# Fitting a nanobody to an acidic helix

How does a protein grip a surface that water already suits so well? Our site is a helix and its flanking loops, where small hydrophobic side chains lie among carboxylates and other polar groups. A binder has to cover the greasy parts while offering a partner to any polar group it takes out of water.

The target is a lipoyl-binding domain-containing protein from Alphaproteobacteria, and the binder is a nanobody of 117 residues. Everything we say about structure and binding comes from computed predictions, with nothing measured.

Here is the target: MSKIKAITIPKWGIEMKKGTIGNWLVGVGETISNGDEIVEIETDKITNCFEATSDGKLIKVIANEGEELPVGHLIGLMSDEVVDEVEIEAFISNFMPPTFD

And here is the starting nanobody: QVQLQESGGGLVQPGGSLRLSCAASGSISSDYVRGWYRQAPGKQREPVAISRSDGRLVYAEPVKGRFTISRDNAQNKVYLQMNSLKPEDTAVYYCWLRDLALGTNSWGQGTQVTVSS

Structure prediction before any mutation:
Amino acid sequence: MSKIKAITIPKWGIEMKKGTIGNWLVGVGETISNGDEIVEIETDKITNCFEATSDGKLIKVIANEGEELPVGHLIGLMSDEVVDEVEIEAFISNFMPPTFD
Amino acid sequence: QVQLQESGGGLVQPGGSLRLSCAASGSISSDYVRGWYRQAPGKQREPVAISRSDGRLVYAEPVKGRFTISRDNAQNKVYLQMNSLKPEDTAVYYCWLRDLALGTNSWGQGTQVTVSS
């Protein structure tokens, strides 16, 4: 199992192609519990929060507040283990966002 | 197809130095990452040093200050200068290339580094 879990722009509807990062509600190094709201995602229709599906910590913010990014784009990382910076970089370098027109 | 060839491994005493080299040949897109991984007996392969496409260098904590990754883009080579070597650095070292446009990984065959008193 991977030590690192990706946080990505969610697909909340068939027509959703992009989302804009609102506020990060958790800081790097802060503890996350399953069900916690991590980051606000703004769409044309609503603003909603990405919710954690497991326990851990936010270990990296990749997309900053105000960035508009396609669905599936990597925006942050979390982990329930201590993770070396080079492992974080290896994960980011190997991440493949989905292709959209 | 990208082909990678490592050189420079060997046996060295603790406190010694080695320089690993990795030549790349074949078709490489303009957007790629280079790095070095290592695998000690009975352990999973782990990243050691990464040279990002934007020029940033990232190192595993146990090697910071002792190892330096560098590129020679004119010769399509990447290097790992390893100083102040310790027995725990003993591993097979693999060079790595990730083509970001194609999403493909390429690996060398590995070169053994043994640090023994």
């Amino acid at each position: 199992m991977s030590k690192i879990k990706a946080i990505t722009i969610p697909k909340w509807g068939i027509e959703m192609k992009k989302g804009t990062i609102g506020n990060w509600l958790v800081g790097v190094g802060e503890t996350i519990s399953n069900g916690d709201e991590i980051v606000e995602i703004e769409t044309d229709k609503i603003t909603n929060c990405f919710e954690a599906t497991s326990d851990g910590k936010l270990i990296k913010v990749i997309a900053n507040e105000g960035e508009e990014l396609p669905v599936g784009h990597l925006i942050g990382l979390m982990s329930d283990e201590v993770v070396d910076e080079v492992e974080i970089e290896a994960f980011i370098s190997n991440f493949m966002p989905p292709t959209f027109d | 197809q990208v082909q990678l060839q490592e050189s420079g491994g060997g046996l060295v005493q603790p406190g010694g130095s080695l320089r690993l080299s990795c030549a790349a040949s074949g078709s490489i897109s303009s957007d790629y990452v280079r790095g070095w991984y290592r695998q000690a007996p009975g352990k999973q392969r782990e990243p050691v040093a990464i040279s990002r496409s934007d020029g940033r260098l990232v190192y595993a904590e146990p090697v910071k200050g002792r190892f330096t990754i560098s590129r020679d883009n004119a010769q399509n080579k990447v290097y790992l200068q390893m100083n102040s070597l310790k027995p725990e650095d003993t591993a097979v070292y693999y060079c790595w290339l990730r083509d970001l446009a194609l999403g493909t990984n390429s690996w060398g065959q590995g070169t053994q580094v043994t640090v023994s008193s």

We number residues sequentially along each chain, without an antibody numbering scheme. Each mutant is made from, and compared with, the best design so far, which we call the working design.

At the outset, the binder's P47, I50, V58 and A60 gather around target V86, near the beginning of the helix. Its CDR3 loop meets the other end, at target S93 and N94.

## CDR2 and CDR3 along the helix

Our first mutant, Y59E/W96S, probably impairs binding severely. In the working design, Y59 of CDR2 grazes target D84 and V86, while W96 of CDR3 rests on target S93. The mutant has no reliable placement on the target. It loses both aromatic rings and adds a negative charge near an acidic surface, and we cannot separate those effects.

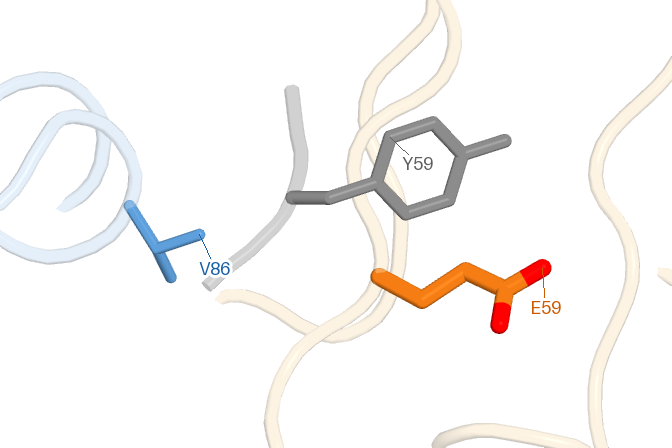
Y59E near target V86, with the old side chain in gray, the new one in orange and the target's residues in blue. Here and below, any dashes link polar atoms that lie close in one sampled model; the text goes by what most predictions agree on, which may be fewer bonds.

The binder bearing R98T falls far below the working design in predicted binding. R98, in CDR3, hydrogen-bonds to the backbone of target S93 and N94, and also lies against N94 and bonds to its side chain. With threonine, no convincing complex emerges, plausibly because it is too short to span that gap.

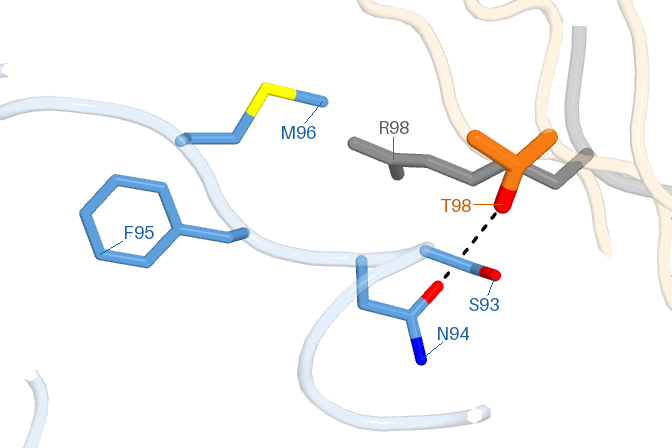
R98T beside target S93, N94, F95 and M96.

The computed effect of Y59P is strongly unfavorable. The tyrosine only brushes target D84 and V86, so its contacts hardly explain why the binder's position becomes uncertain. Perhaps proline distorts the strand that carries its neighbors V58 and A60.

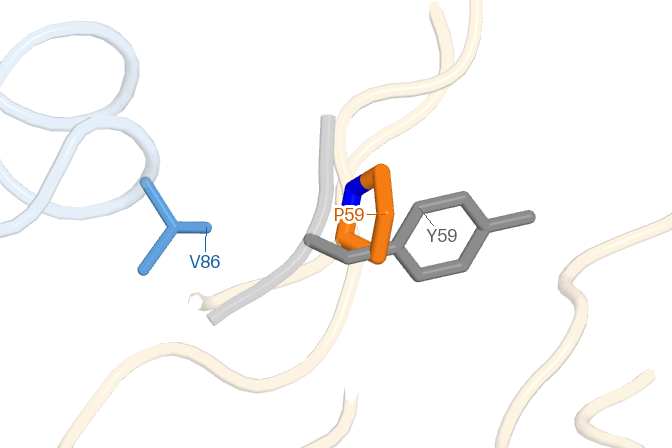
Y59P laid onto the earlier design's pose, near target V86.

Here R52F sharply lowers predicted binding. R52, in CDR2, lies against target E89 and forms a salt bridge with it, whereas the mutant cannot be docked with confidence. The missing charge could be responsible, or the rigid ring that replaces it; this mutant alone cannot tell us which.

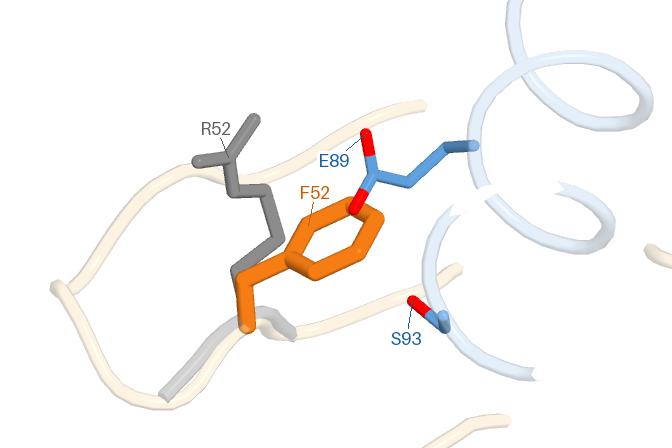
R52F overlaid on the earlier pose, with target E89 and S93.

## The helix end at target S93 and N94

Following Y59G/R98K, we expect the binder to hold the target far less tightly. Neither the light touch of Y59 on target D84 and V86 nor the hydrogen bonds of R98 have a trustworthy counterpart in the new model. Glycine may loosen the strand, and lysine keeps arginine's charge without its flat array of donors. Either could matter.

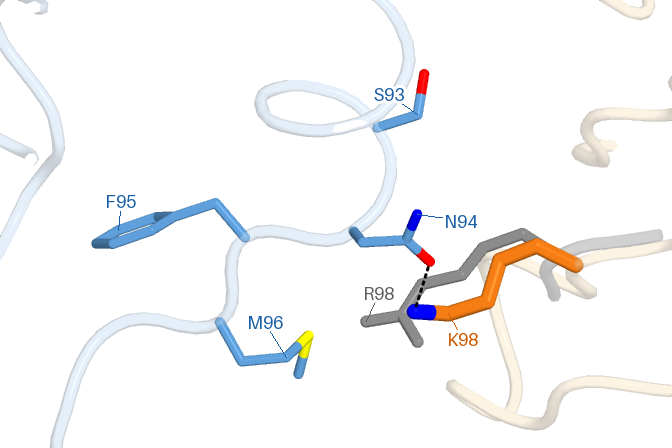
R98K beside target S93 through M96.

R98L renders the nanobody a much weaker binder in the prediction. Leucine offers bulk, but its side chain cannot donate the hydrogen bonds that arginine makes to target S93 and N94. That may be why no clear binding mode appears.

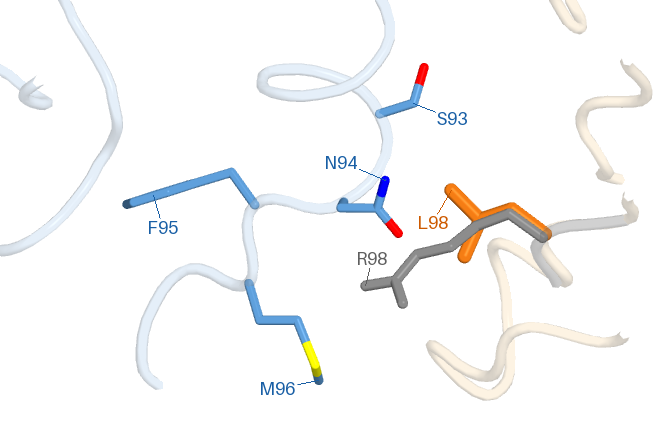
R98L superimposed on the earlier pose, with target S93 through M96.

R98N probably does great harm to binding as well, and again leaves the complex ill defined. Asparagine can donate hydrogen bonds, but it is short and neutral. Polarity alone seems insufficient to engage the target backbone from here.

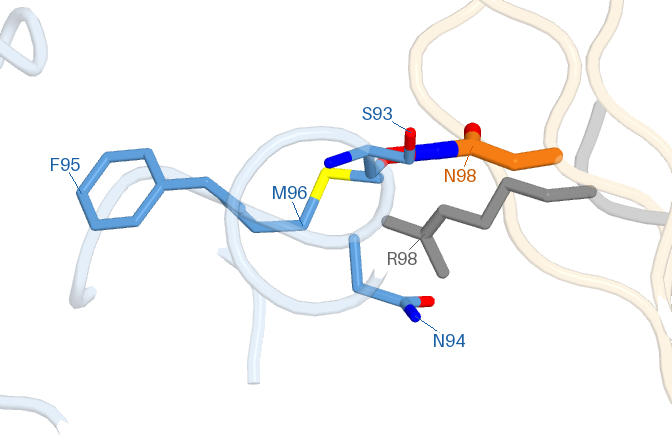
R98N with target S93, N94, F95 and M96.

The binder bearing R98S/N105T is predicted to underperform the working design by a wide margin. Both original CDR3 residues hydrogen-bond to target N94, and the mutant has no dependable fit. The earlier mutants make us suspect the loss of arginine, though this pair does not isolate it.

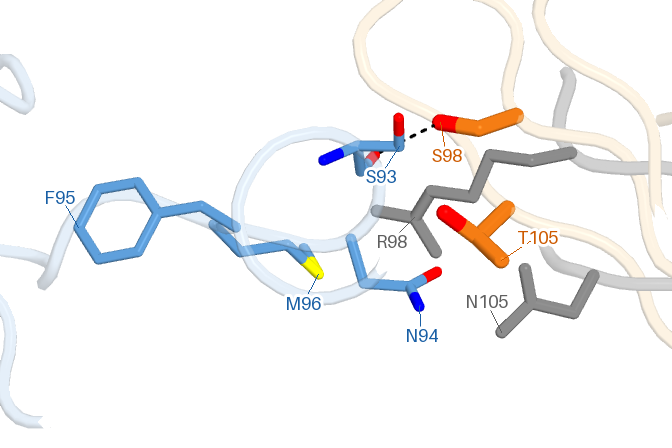
R98S/N105T beside target S93 through M96.

For Y32N/N105T, the computed effect on binding is favorable. Position 32, in CDR1, has no lasting contact with the target before or after, and T105 merely grazes target N94, where N105 made a hydrogen bond. The gains appear elsewhere: binder V33 settles against target S93, and binder R56 forms a salt bridge with target E85. The nanobody may be seating itself a little differently, but we cannot credit either edit alone. Both pass into the working design.

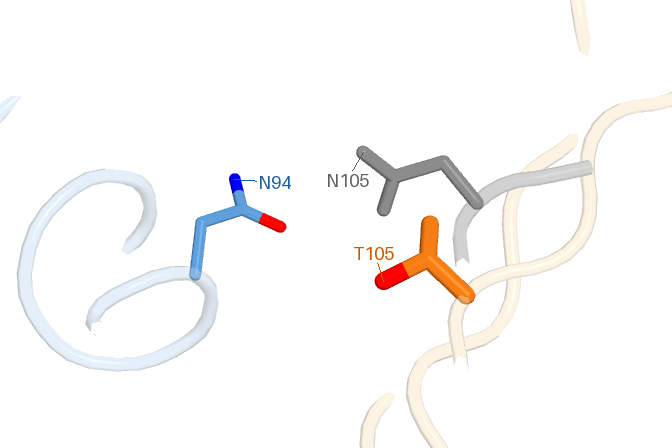
N105T next to target N94.

## CDR3 and the loop beyond the helix

Here L100D greatly lowers modelled binding. L100, in CDR3, only skims target S93, yet with aspartate the binder has no credible position. So small a contact does not explain the result. A carboxylate may be unwelcome near this acidic target, or it may change the shape of CDR3.

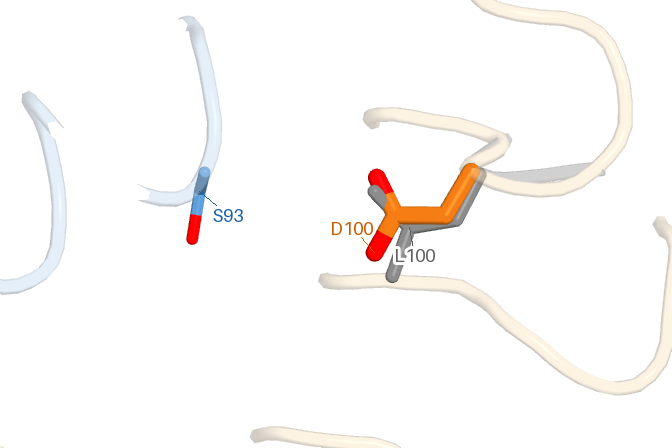
L100D laid onto the earlier pose, near target S93.

Following G103Y, the binder is expected to grip more tightly. Glycine at this CDR3 position scarcely reaches target M96, whereas tyrosine lies against both M96 and P97. An aromatic face is a natural partner for methionine and for the ring of proline, which likely accounts for the gain. Binder R98 also picks up a hydrogen bond to the backbone of target F95, and binder E61 closes against target D84. We carry G103Y forward.

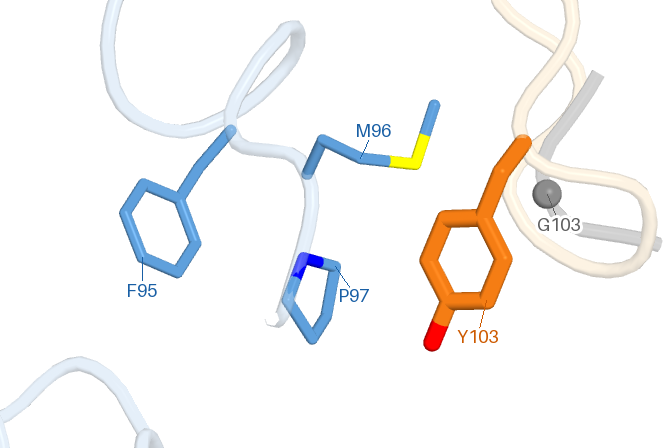
G103Y with target F95, M96 and P97.

## The middle of the helix at target E89

R52A makes the nanobody a stronger predicted binder, and it joins the working design. Notice that we give up a salt bridge, since alanine makes only glancing contact with target E89. An exposed ion pair often earns little once both partners pay to shed water, and in the resulting model binder R56 pairs with E89 instead. Looking back, the trouble with R52F may have been its ring more than the lost charge, although that edit was made in an earlier design.

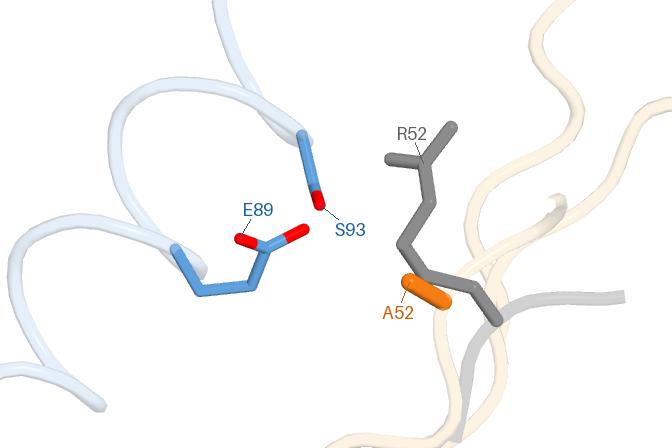
R52A beside target E89 and S93.

A52Y/Y103E probably weakens binding drastically. In place of A52 close to target E89 and Y103 against target M96 and P97, we get no well-defined complex. An aromatic ring returns to position 52 just as one leaves position 103, so crowding, lost packing and added negative charge are all candidates.

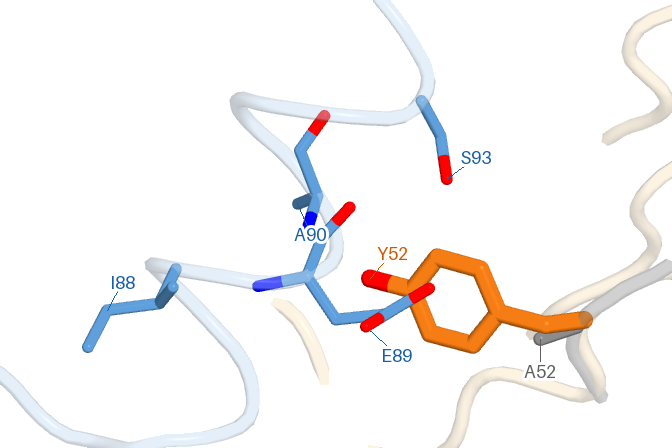
A52Y overlaid on the earlier pose, with target I88, E89, A90 and S93.

## CDR3 against target S93 through P97

The binder bearing R98K/Y103R trails the working design badly in computed binding. This time we can inspect the contacts. K98 only brushes target S93, N94 and M96, without arginine's backbone hydrogen bonds, and R103 skims M96 and P97, where tyrosine sat snugly. Binder E61 also loses its packing against target D84. The edits are confounded, but positive charge appears to be no substitute for fit.

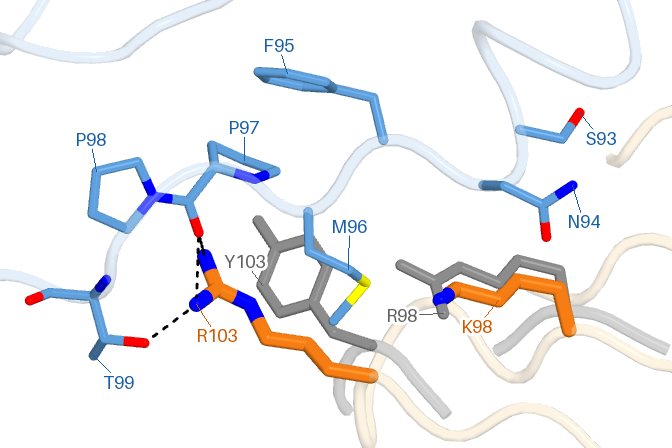
R98K/Y103R along target S93 through T99.

The predicted effect of R98Q is heavily unfavorable. Arginine in the working design bonds to the backbone of target S93, N94 and F95, while glutamine yields no reliable arrangement. The end of a helix exposes carbonyl oxygens, and a long side chain tipped with a charged guanidinium seems especially suited to capping them.

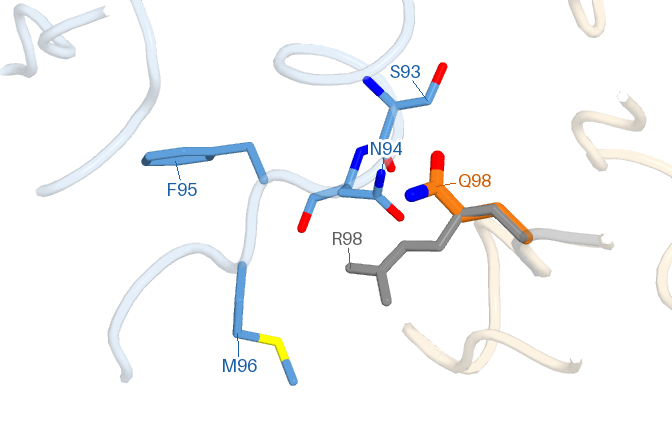
R98Q superimposed on the earlier pose, with target S93 through M96.

Here W96Y lowers predicted binding, plainly though less dramatically. Tryptophan rests on target S93, whereas tyrosine lies against target N94 and hydrogen-bonds to it. The new bond apparently does not repay the loss of the broader ring over S93.

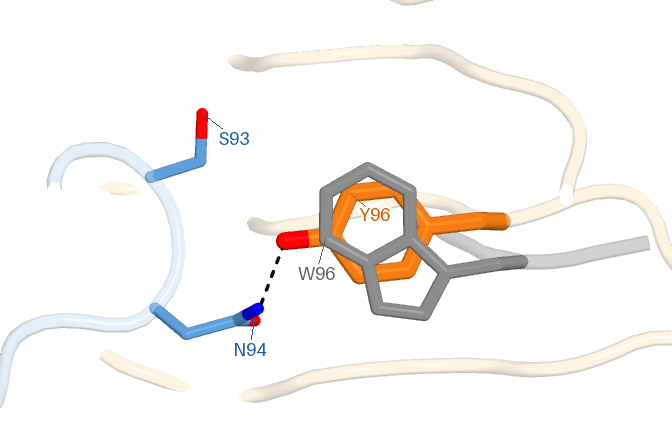
W96Y beside target S93 and N94.

## The patch around target V86 and A90

Following I50A, we expect much looser binding. I50, in CDR2, nestles against target V86, E89 and A90, across neighboring turns of the helix. With alanine, the binder's placement is no longer secure, presumably because a methyl group leaves too much of that patch uncovered.

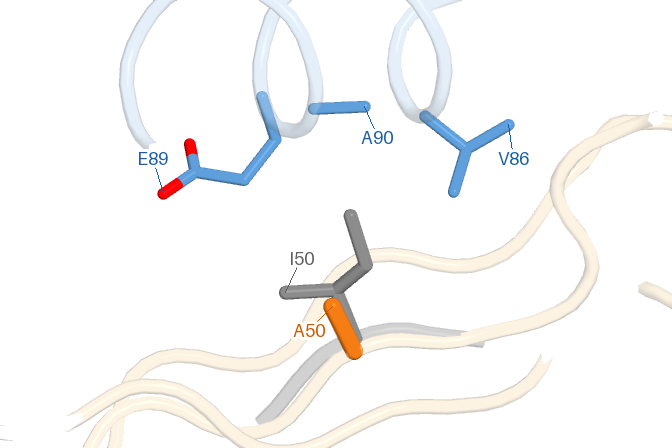
I50A laid onto the earlier pose, with target V86, E89 and A90.

## The interface as a whole

The best design overall carries Y32N/R52A/G103Y/N105T. Its predicted binding is far better than that of the starting nanobody, although we can place only moderate confidence in the modelled interface.

Here is its sequence: QVQLQESGGGLVQPGGSLRLSCAASGSISSDNVRGWYRQAPGKQREPVAISASDGRLVYAEPVKGRFTISRDNAQNKVYLQMNSLKPEDTAVYYCWLRDLALYTTSWGQGTQVTVSS

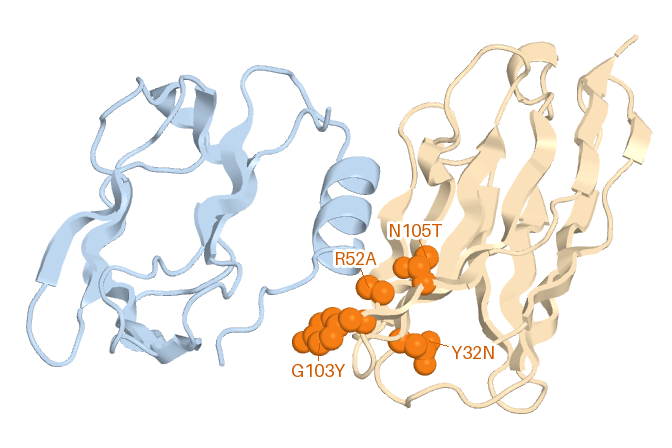
The whole final complex, with the target in pale blue, the binder in pale orange and the side chains that differ from the start as orange spheres.

So what does this target want? Around target V86 and A90, the predictions favor hydrophobic cover from binder P47, I50 and V58, with more bulk than alanine at position 50. At the far end of the helix, they favor arginine at binder position 98 to bond to the target backbone, and tryptophan at 96 over target S93. Beyond that, they favor a tyrosine ring at 103 against target M96 and P97.

Polar contacts complete the modelled interface: binder Y37 with target N94, R56 with target E89, E61 with target D84, and K64 with target E85. None of those binder residues is tested by an edit, and binder N32 and T105 are supported only as a pair.

The predictions favor a small side chain at binder position 52, with aromatic rings avoided there. They also argue for leaving binder Y59 and L100 alone despite their faint contacts, for caution in adding carboxylates near this acidic surface, and for keeping R98, since every mutant that replaces it fares far worse.